Student: The target is an N-terminal domain-containing protein from the Parcubacteria group: MKSLKEIMSGPSISGYTGSATTRDMVATEIERRWGKAEVKKYDPEQNTCLTFAKWLSLNFVVKKGEKAIKSVTFVEQKDAKGNVIKKIPRPVFLFYVKQIEPRKEKV

The starting design is a 94-residue minibinder: SKEMEKYLGILLGYIKDYMKDPKKFFKEEFPEFLEVLRKFAESVEDPKIKDVLLELLYYKKKNPGDEEFDSVLIESLFDYLVENGFTKDDYLYQ

Predicted starting complex, target first:
């Protein structure tokens, strides 16, 4: 089982953490919720803000009552020939490292 | 397996309905969606993926009536399915 430190500094495991849109939206919300000191620690190149299912896959769970950080991605809709005909916004719900805890072990 | 692909197809159909009309989906389809998700999770052979899918269902059970979480669950499920090669990100918008 990887430690939280190893996960945060490891290879990227989410396609959303590096986008400029997600980076800006996440940073804004981190500052709003936890202040300037916390947003200074935010490194979008680290695995510190992941989806609920991705945290679960790493043996971490979202703390009770935590609210997602909403971002957006764009899905390319293509015609039968593969040409992009439009980009459709889709919500992405992320949880920052301060919102998660280790999954409970059963003794 | 054939069973996994059957339930995956049904599951993705429900996710498409959610994207089209979330209010109607939650009113009319959400209980069946959860049952299909359970069947899909049980049919998955990879134990790590199975565990994540079943834990999503467990968290839903522990958060009844939380509409924000229901949307988070579905969106995170779709992202997880794409990341693990069960579907493509443009599937829902063709």
């Amino acid at each position: 089982m990887k430690s939280l430190k190893e996960i945060m500094s490891g290879p990227s495991i989410s396609g959303y953490t590096g986008s400029a849109t997600t980076r800006d939206m996440v940073a804004t919300e981190i500052e709003r919720r936890w202040g300037k000191a916390e947003v200074k620690k935010y490194d979008p190149e680290q695995n510190t803000c992941l989806t609920f299912a991705k945290w679960l896959s790493l043996n971490f769970v979202v703390k009770k009552g935590e609210k997602a950080i909403k971002s957006v991605t764009f899905v390319e809709q293509k015609d039968a020939k593969g040409n992009v005909i439009k980009k459709i916004p889709r919500p992405v719900f992320l949880f920052y490292v301060k919102q998660i805890e280790p999954r409970k072990e059963k003794v | 397996s054939k069973e996994m692909e059957k339930y995956l197809g049904i599951l993705l159909g429900y996710i498409k309905d959610y994207m089209k009309d979330p209010k109607k989906f939650f009113k009319e389809e959400f209980p069946e969606f959860l049952e299909v998700l359970r069947k899909f999770a049980e049919s998955v052979e990879d134990p790590k993926i199975k565990d994540v899918l079943l834990e999503l269902l467990y968290y839903k059970k522990k958060n009844p009536g939380d509409e924000e979480f229901d949307s988070v669950l579905i969106e995170s499920l779709f992202d997880y399915l794409v990341e693990n090669g069960f579907t493509k990100d443009d599937y829902l918008y063709q």

Where do they meet?

Tutor: Binder helices 3 and 4 cover a hydrophobic patch formed by target F52, A53, L56, F93 and F95, bordered by the target's positively charged K54, K67, R90 and R103. A binder loop reaches the strand around target V75. All structures and outcomes here are computational predictions, untested by experiment. Residues belong to the binder unless I assign them to the target, and each round is compared with the best design so far, the parent sequence.

Student: What does F to Y at position 78 do? This helix 4 phenylalanine rests against target R90.

Tutor: Predicted binding is about the same. Tyrosine lies against the same arginine, and its hydroxyl apparently adds little. The parent sequence stays.

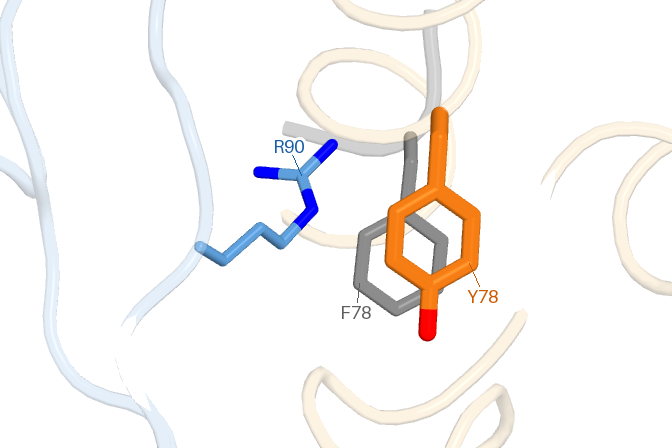
F to Y at position 78 beside target R90, with the old side chain gray, the new one orange and target residues blue. Each close-up shows one of several predicted models, with close polar atoms joined by dashes; the text counts only contacts that most of the models share.

Student: And E to A at position 75? The glutamate touches target F93 and forms a salt bridge and a backbone hydrogen bond with target R90.

Tutor: The modelled interface improves, and A75 enters the parent sequence. Alanine keeps only the contact with target F93, but S71 now meets that ring too, V72 reaches target F52, and S76 hydrogen-bonds to the backbone of target A53. A small, helix-friendly side chain may let helix 4 settle better onto the patch, outweighing the lost bonds.

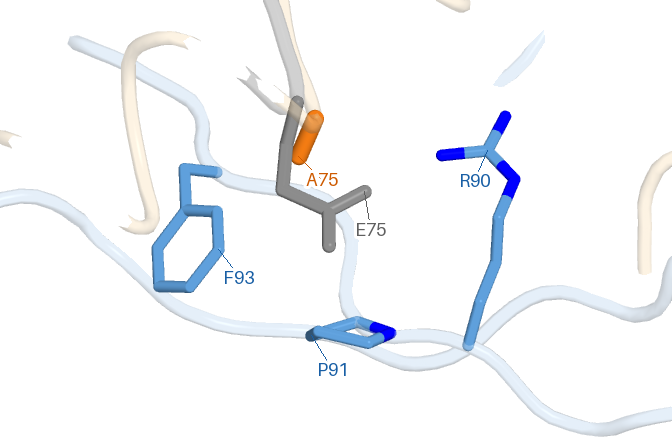
E to A at position 75, with target R90, P91 and F93.

Student: Since S71 touches target F93, what about S to M at position 71?

Tutor: There is little predicted difference, so serine stays. Methionine meets the same ring without finding another partner.

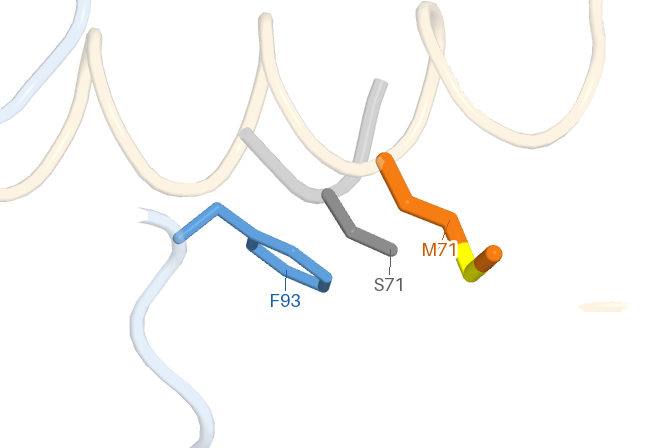
S to M at position 71, with target F93.

Student: What of D to A at position 79? The aspartate hydrogen-bonds to target Y16, contacts target T51 and pairs with target R90.

Tutor: Predicted binding is weaker. Alanine merely touches target Y16, while S71 loses target F93 and F78 loses target V75. The carboxylate probably anchors this part of the helix through polar bonds that a methyl group cannot make.

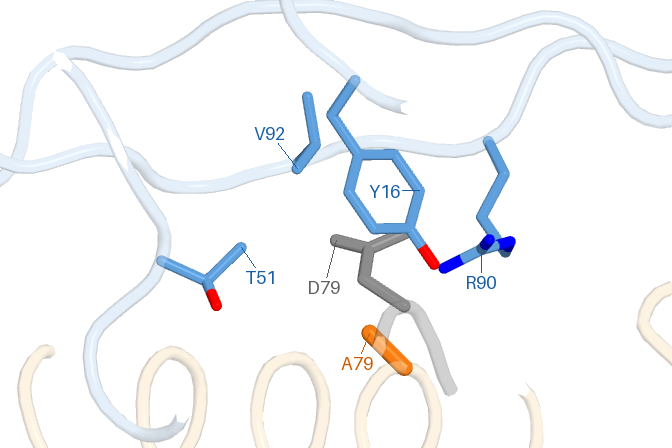
D to A at position 79, with target Y16, T51, R90 and V92.

Student: In the loop, L92 only grazes target F74, V75 and E76. How does L to I at position 92 fare?

Tutor: The result is essentially level, and leucine is retained. Isoleucine contacts target K78 and makes a backbone hydrogen bond with target E76, while Y93 bonds to target R90. Extra contacts need not mean a better design.

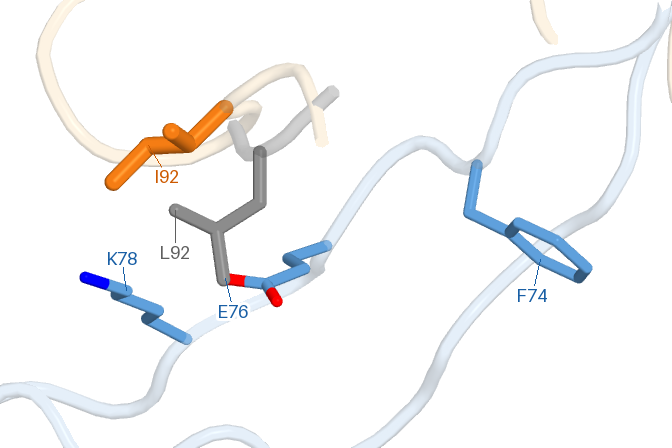
L to I at position 92, with target F74, E76 and K78.

Student: What about F to Y at position 78 in this parent sequence, where the ring touches both target V75 and R90?

Tutor: This time the substitution is computed to be unfavorable. Tyrosine keeps only target R90, S76 loses its hydrogen bond, and D79 leaves target T51. Perhaps the helix as seated with A75 accommodates the hydroxyl less easily.

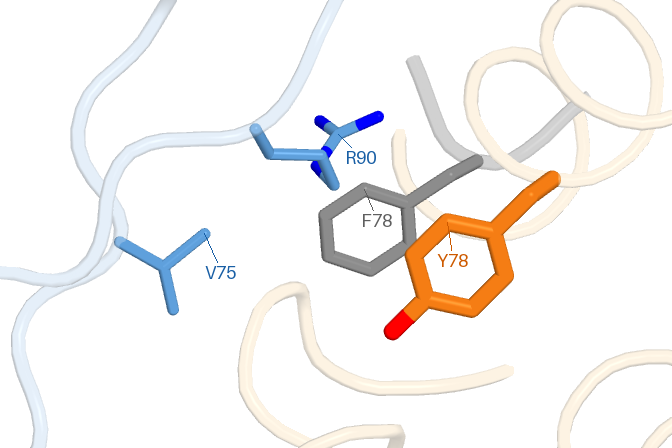
F to Y at position 78, with target V75 and R90.

Student: And D to K at position 89, a loop residue that just brushes target K78?

Tutor: The modelled interface deteriorates. Lysine skims target V75, F78 loses that valine, and D79 loses target T51. A positive charge may be unwelcome near this basic surface.

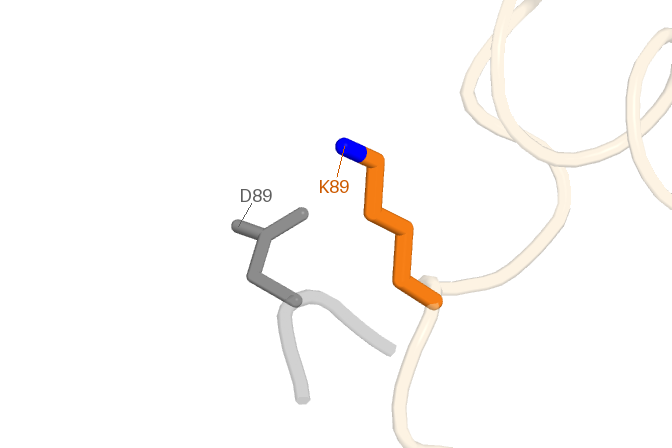
D to K at position 89, with the old binder laid onto the new pose.

Student: E83, on helix 4, forms a salt bridge with target K54. What follows from E to Y at position 83?

Tutor: Predicted binding holds steady, and the parent sequence stands. Tyrosine lies against target I13 and K54, D89 pairs with target R90, and F78 loses target V75. The new contacts may offset the missing ones.

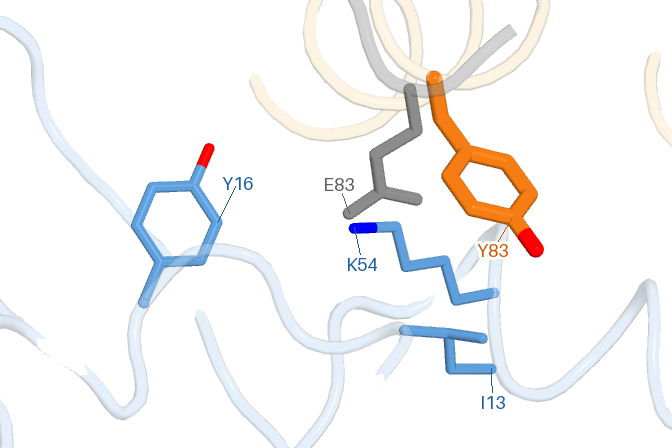
E to Y at position 83, with target I13, Y16 and K54.

Student: What about S to P at position 76, where serine hydrogen-bonds to the backbone of target A53?

Tutor: Predicted binding is far weaker. Proline finds no lasting contact and the binder shifts, separating Y59 from target V61 and F78 from target V75, and breaking the bond between D79 and target Y16. Proline lacks both the hydroxyl and a backbone NH, so it probably distorts helix 4 besides removing a bond.

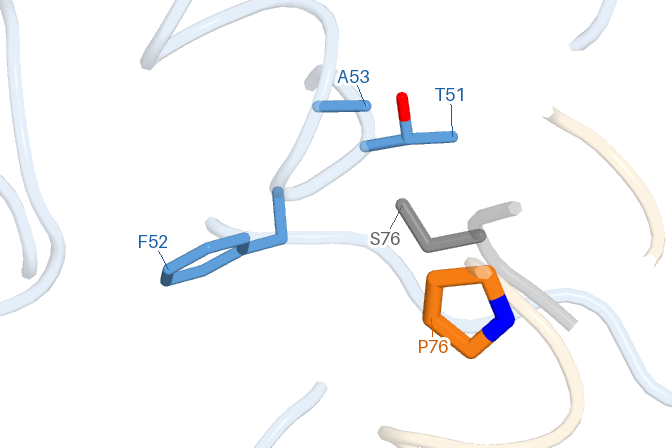
S to P at position 76, with target T51, F52 and A53.

Student: On helix 3, D51 pairs with target R103. Does D to E at position 51 matter?

Tutor: It is computed to be neutral, so aspartate remains. The longer acid preserves the salt bridge, although E55 stops packing against that arginine.

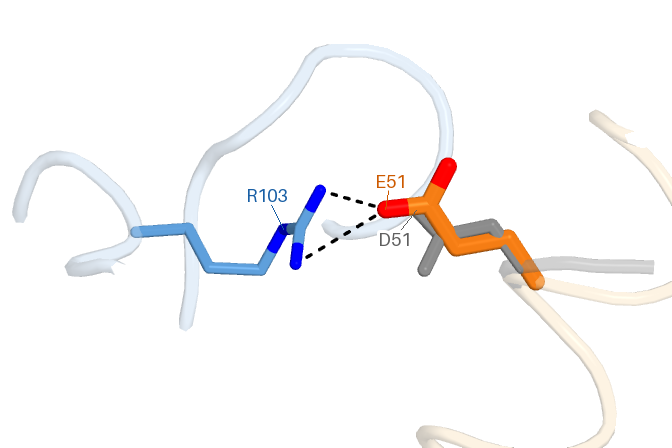
D to E at position 51, with target R103.

Student: And E to D at position 83, the partner of target K54?

Tutor: The modelled interface is no better or worse, and glutamate stays. Aspartate holds the salt bridge, while D79 loses target Y16 and F78 loses target V75, suggesting that neither contact is indispensable.

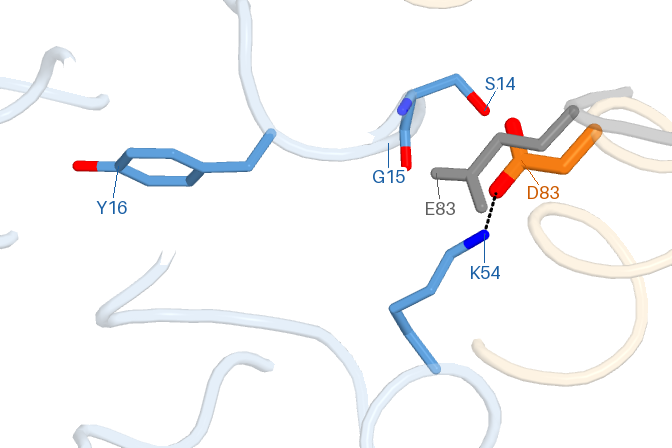
E to D at position 83, with target S14, G15, Y16 and K54.

Student: E68, on helix 4, makes a salt bridge with target K67. What happens with E to R at position 68?

Tutor: That is computed to be unfavorable. Arginine has no stable partner, and S71, V72 and F78 each lose packing, although D89 gains a bridge to target R90. Repulsion from target K67 plausibly loosens the helix.

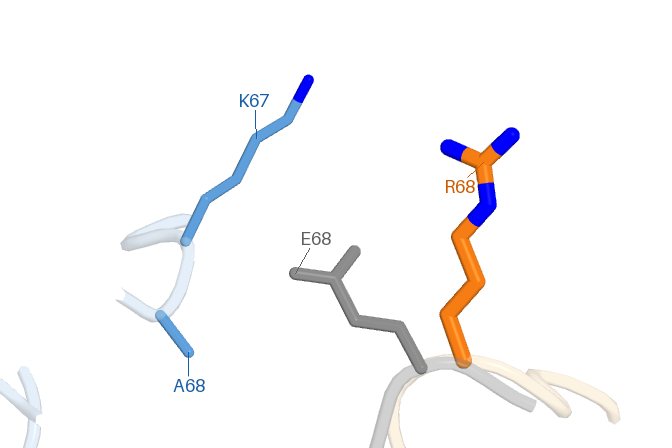
E to R at position 68, with target K67 and A68.

Student: How about Y to D at position 93? This loop tyrosine currently touches and hydrogen-bonds to target Y16.

Tutor: Predicted binding hardly moves, leaving the parent sequence as it is. Aspartate only brushes target Q77, and F78 loses target V75. However, Y91 engages target E76 and Q77, and D89 pairs with target R90, so the loop seems to compensate.

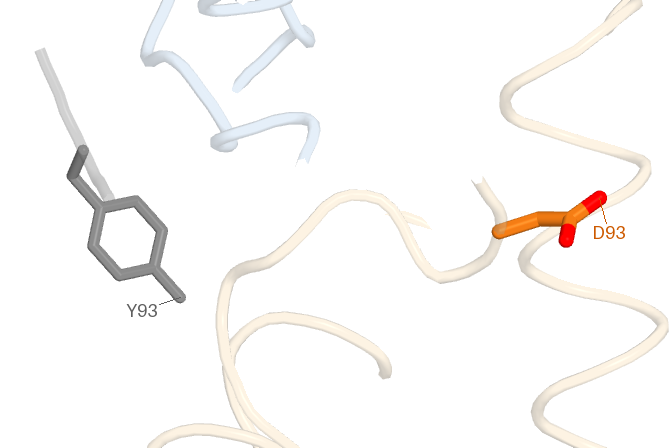
Y to D at position 93, with the old binder laid onto the new pose.

Student: What about E to G at position 55? This helix 3 glutamate lies against target L56 and R103, forming a salt bridge with the latter.

Tutor: Predicted binding is stronger, and G55 joins A75 in the parent sequence. Glycine scarcely reaches either residue, but Y58 now meets target E105 and Y59 meets target L56. Glycine usually costs helix stability; here, removing the side chain may make room for the tyrosines to approach.

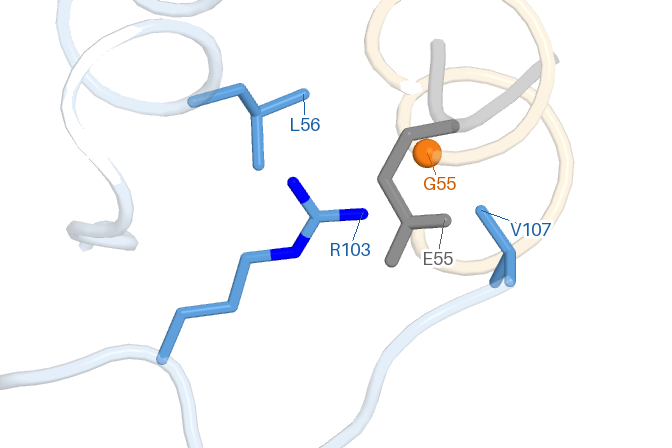
E to G at position 55, with target L56, R103 and V107.

Student: D89 now contacts target V75 and pairs with target R90. What does D to P at position 89 do?

Tutor: The round is computed to be neutral, and aspartate is kept. Proline retains target V75 without the salt bridge, and D79 loses its packing against target Y16. A loop probably accepts proline more readily than a helix does.

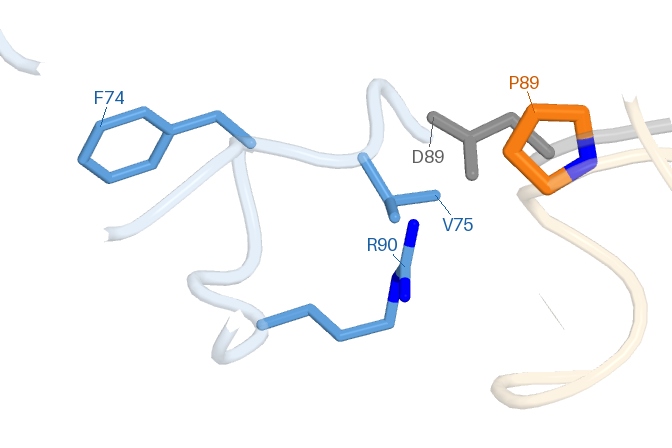
D to P at position 89, with target F74, V75 and R90.

Student: With G55 present, how does E to D at position 83 fare? The glutamate still pairs with target K54.

Tutor: Again, predicted binding is similar, so nothing is carried forward. The shorter acid still reaches the lysine.

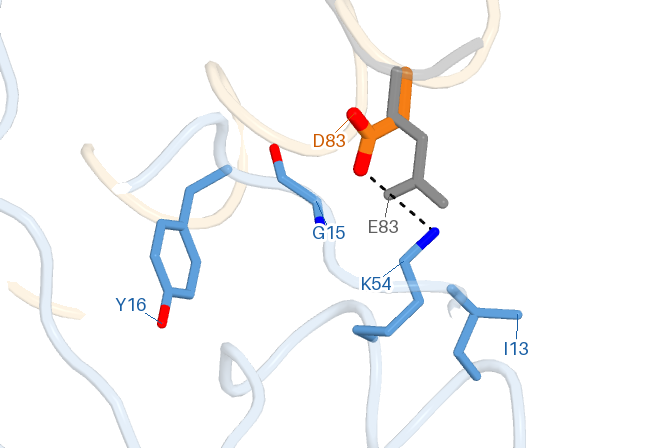
E to D at position 83, with target I13, G15, Y16 and K54.

Student: And E to A at position 83, removing the charge opposite target K54?

Tutor: The modelled interface is about as good, and the parent sequence is unchanged. Alanine hardly contacts the lysine, suggesting that this salt bridge contributes little overall.

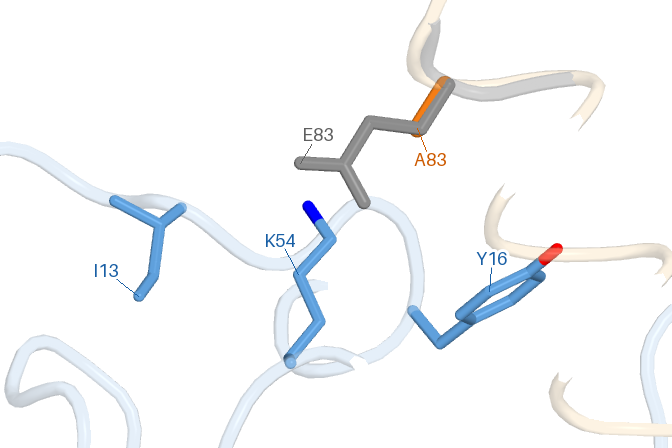
E to A at position 83, with target I13, Y16 and K54.

Student: The binder's L56 nestles against target F52, A53 and L56. What about L to K at position 56?

Tutor: The modelled interface deteriorates sharply. Lysine keeps only target F52, Y58 loses target E105, and S76 loses its bond to target A53. The likely cost is burying a charge in the hydrophobic patch.

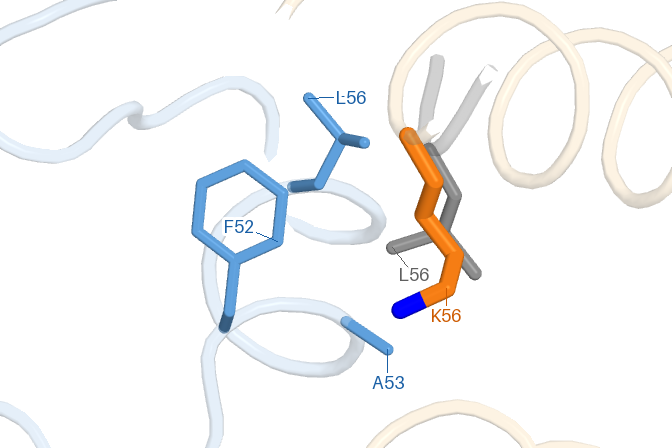
L to K at position 56, with target F52, A53 and L56.

Student: And F to L at position 78, where the ring now touches only target R90?

Tutor: Predicted binding is much the same, so phenylalanine stays. Leucine rests on the same arginine, suggesting that an aromatic ring is optional.

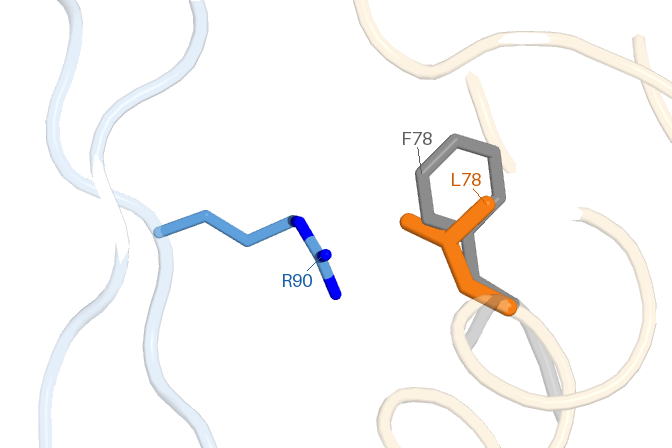
F to L at position 78, with target R90.

Student: Which variant ranks highest overall?

Tutor: The one combining E to A at position 75 with E to G at position 55. Its interface is confidently modelled, and predicted binding is far stronger than at the start: SKEMEKYLGILLGYIKDYMKDPKKFFKEEFPEFLEVLRKFAESVEDPKIKDVLLGLLYYKKKNPGDEEFDSVLIASLFDYLVENGFTKDDYLYQ

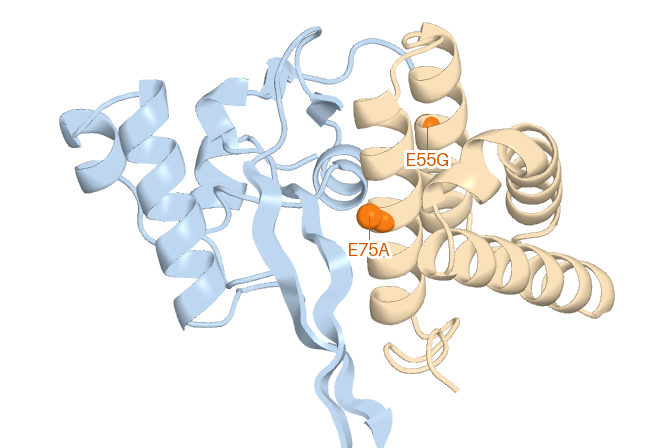
The final complex, with the target pale blue, the binder pale orange and side chains differing from the start as orange spheres.

Student: So what does this target want from a binder?

Tutor: The predictions favor a hydrophobic center, with L56 against target F52, A53 and L56. V52, Y59, F69, V72 and Y80 extend that packing, though no substitution probes them. Small residues are preferred over glutamate at positions 55 and 75, even at the price of salt bridges, and serine suits position 76.

Around that center, the predictions favor acids at position 68, facing target K67, and position 79, facing target R90. Either acid serves at position 51, while positions 71, 83, 92 and 93 tolerate the alternatives tried. Position 78 accepts phenylalanine or leucine, but tyrosine is disfavored alongside A75. The models also argue against alanine at position 79 and positive charges at positions 68 and 89, and most strongly against lysine at position 56 and proline at position 76.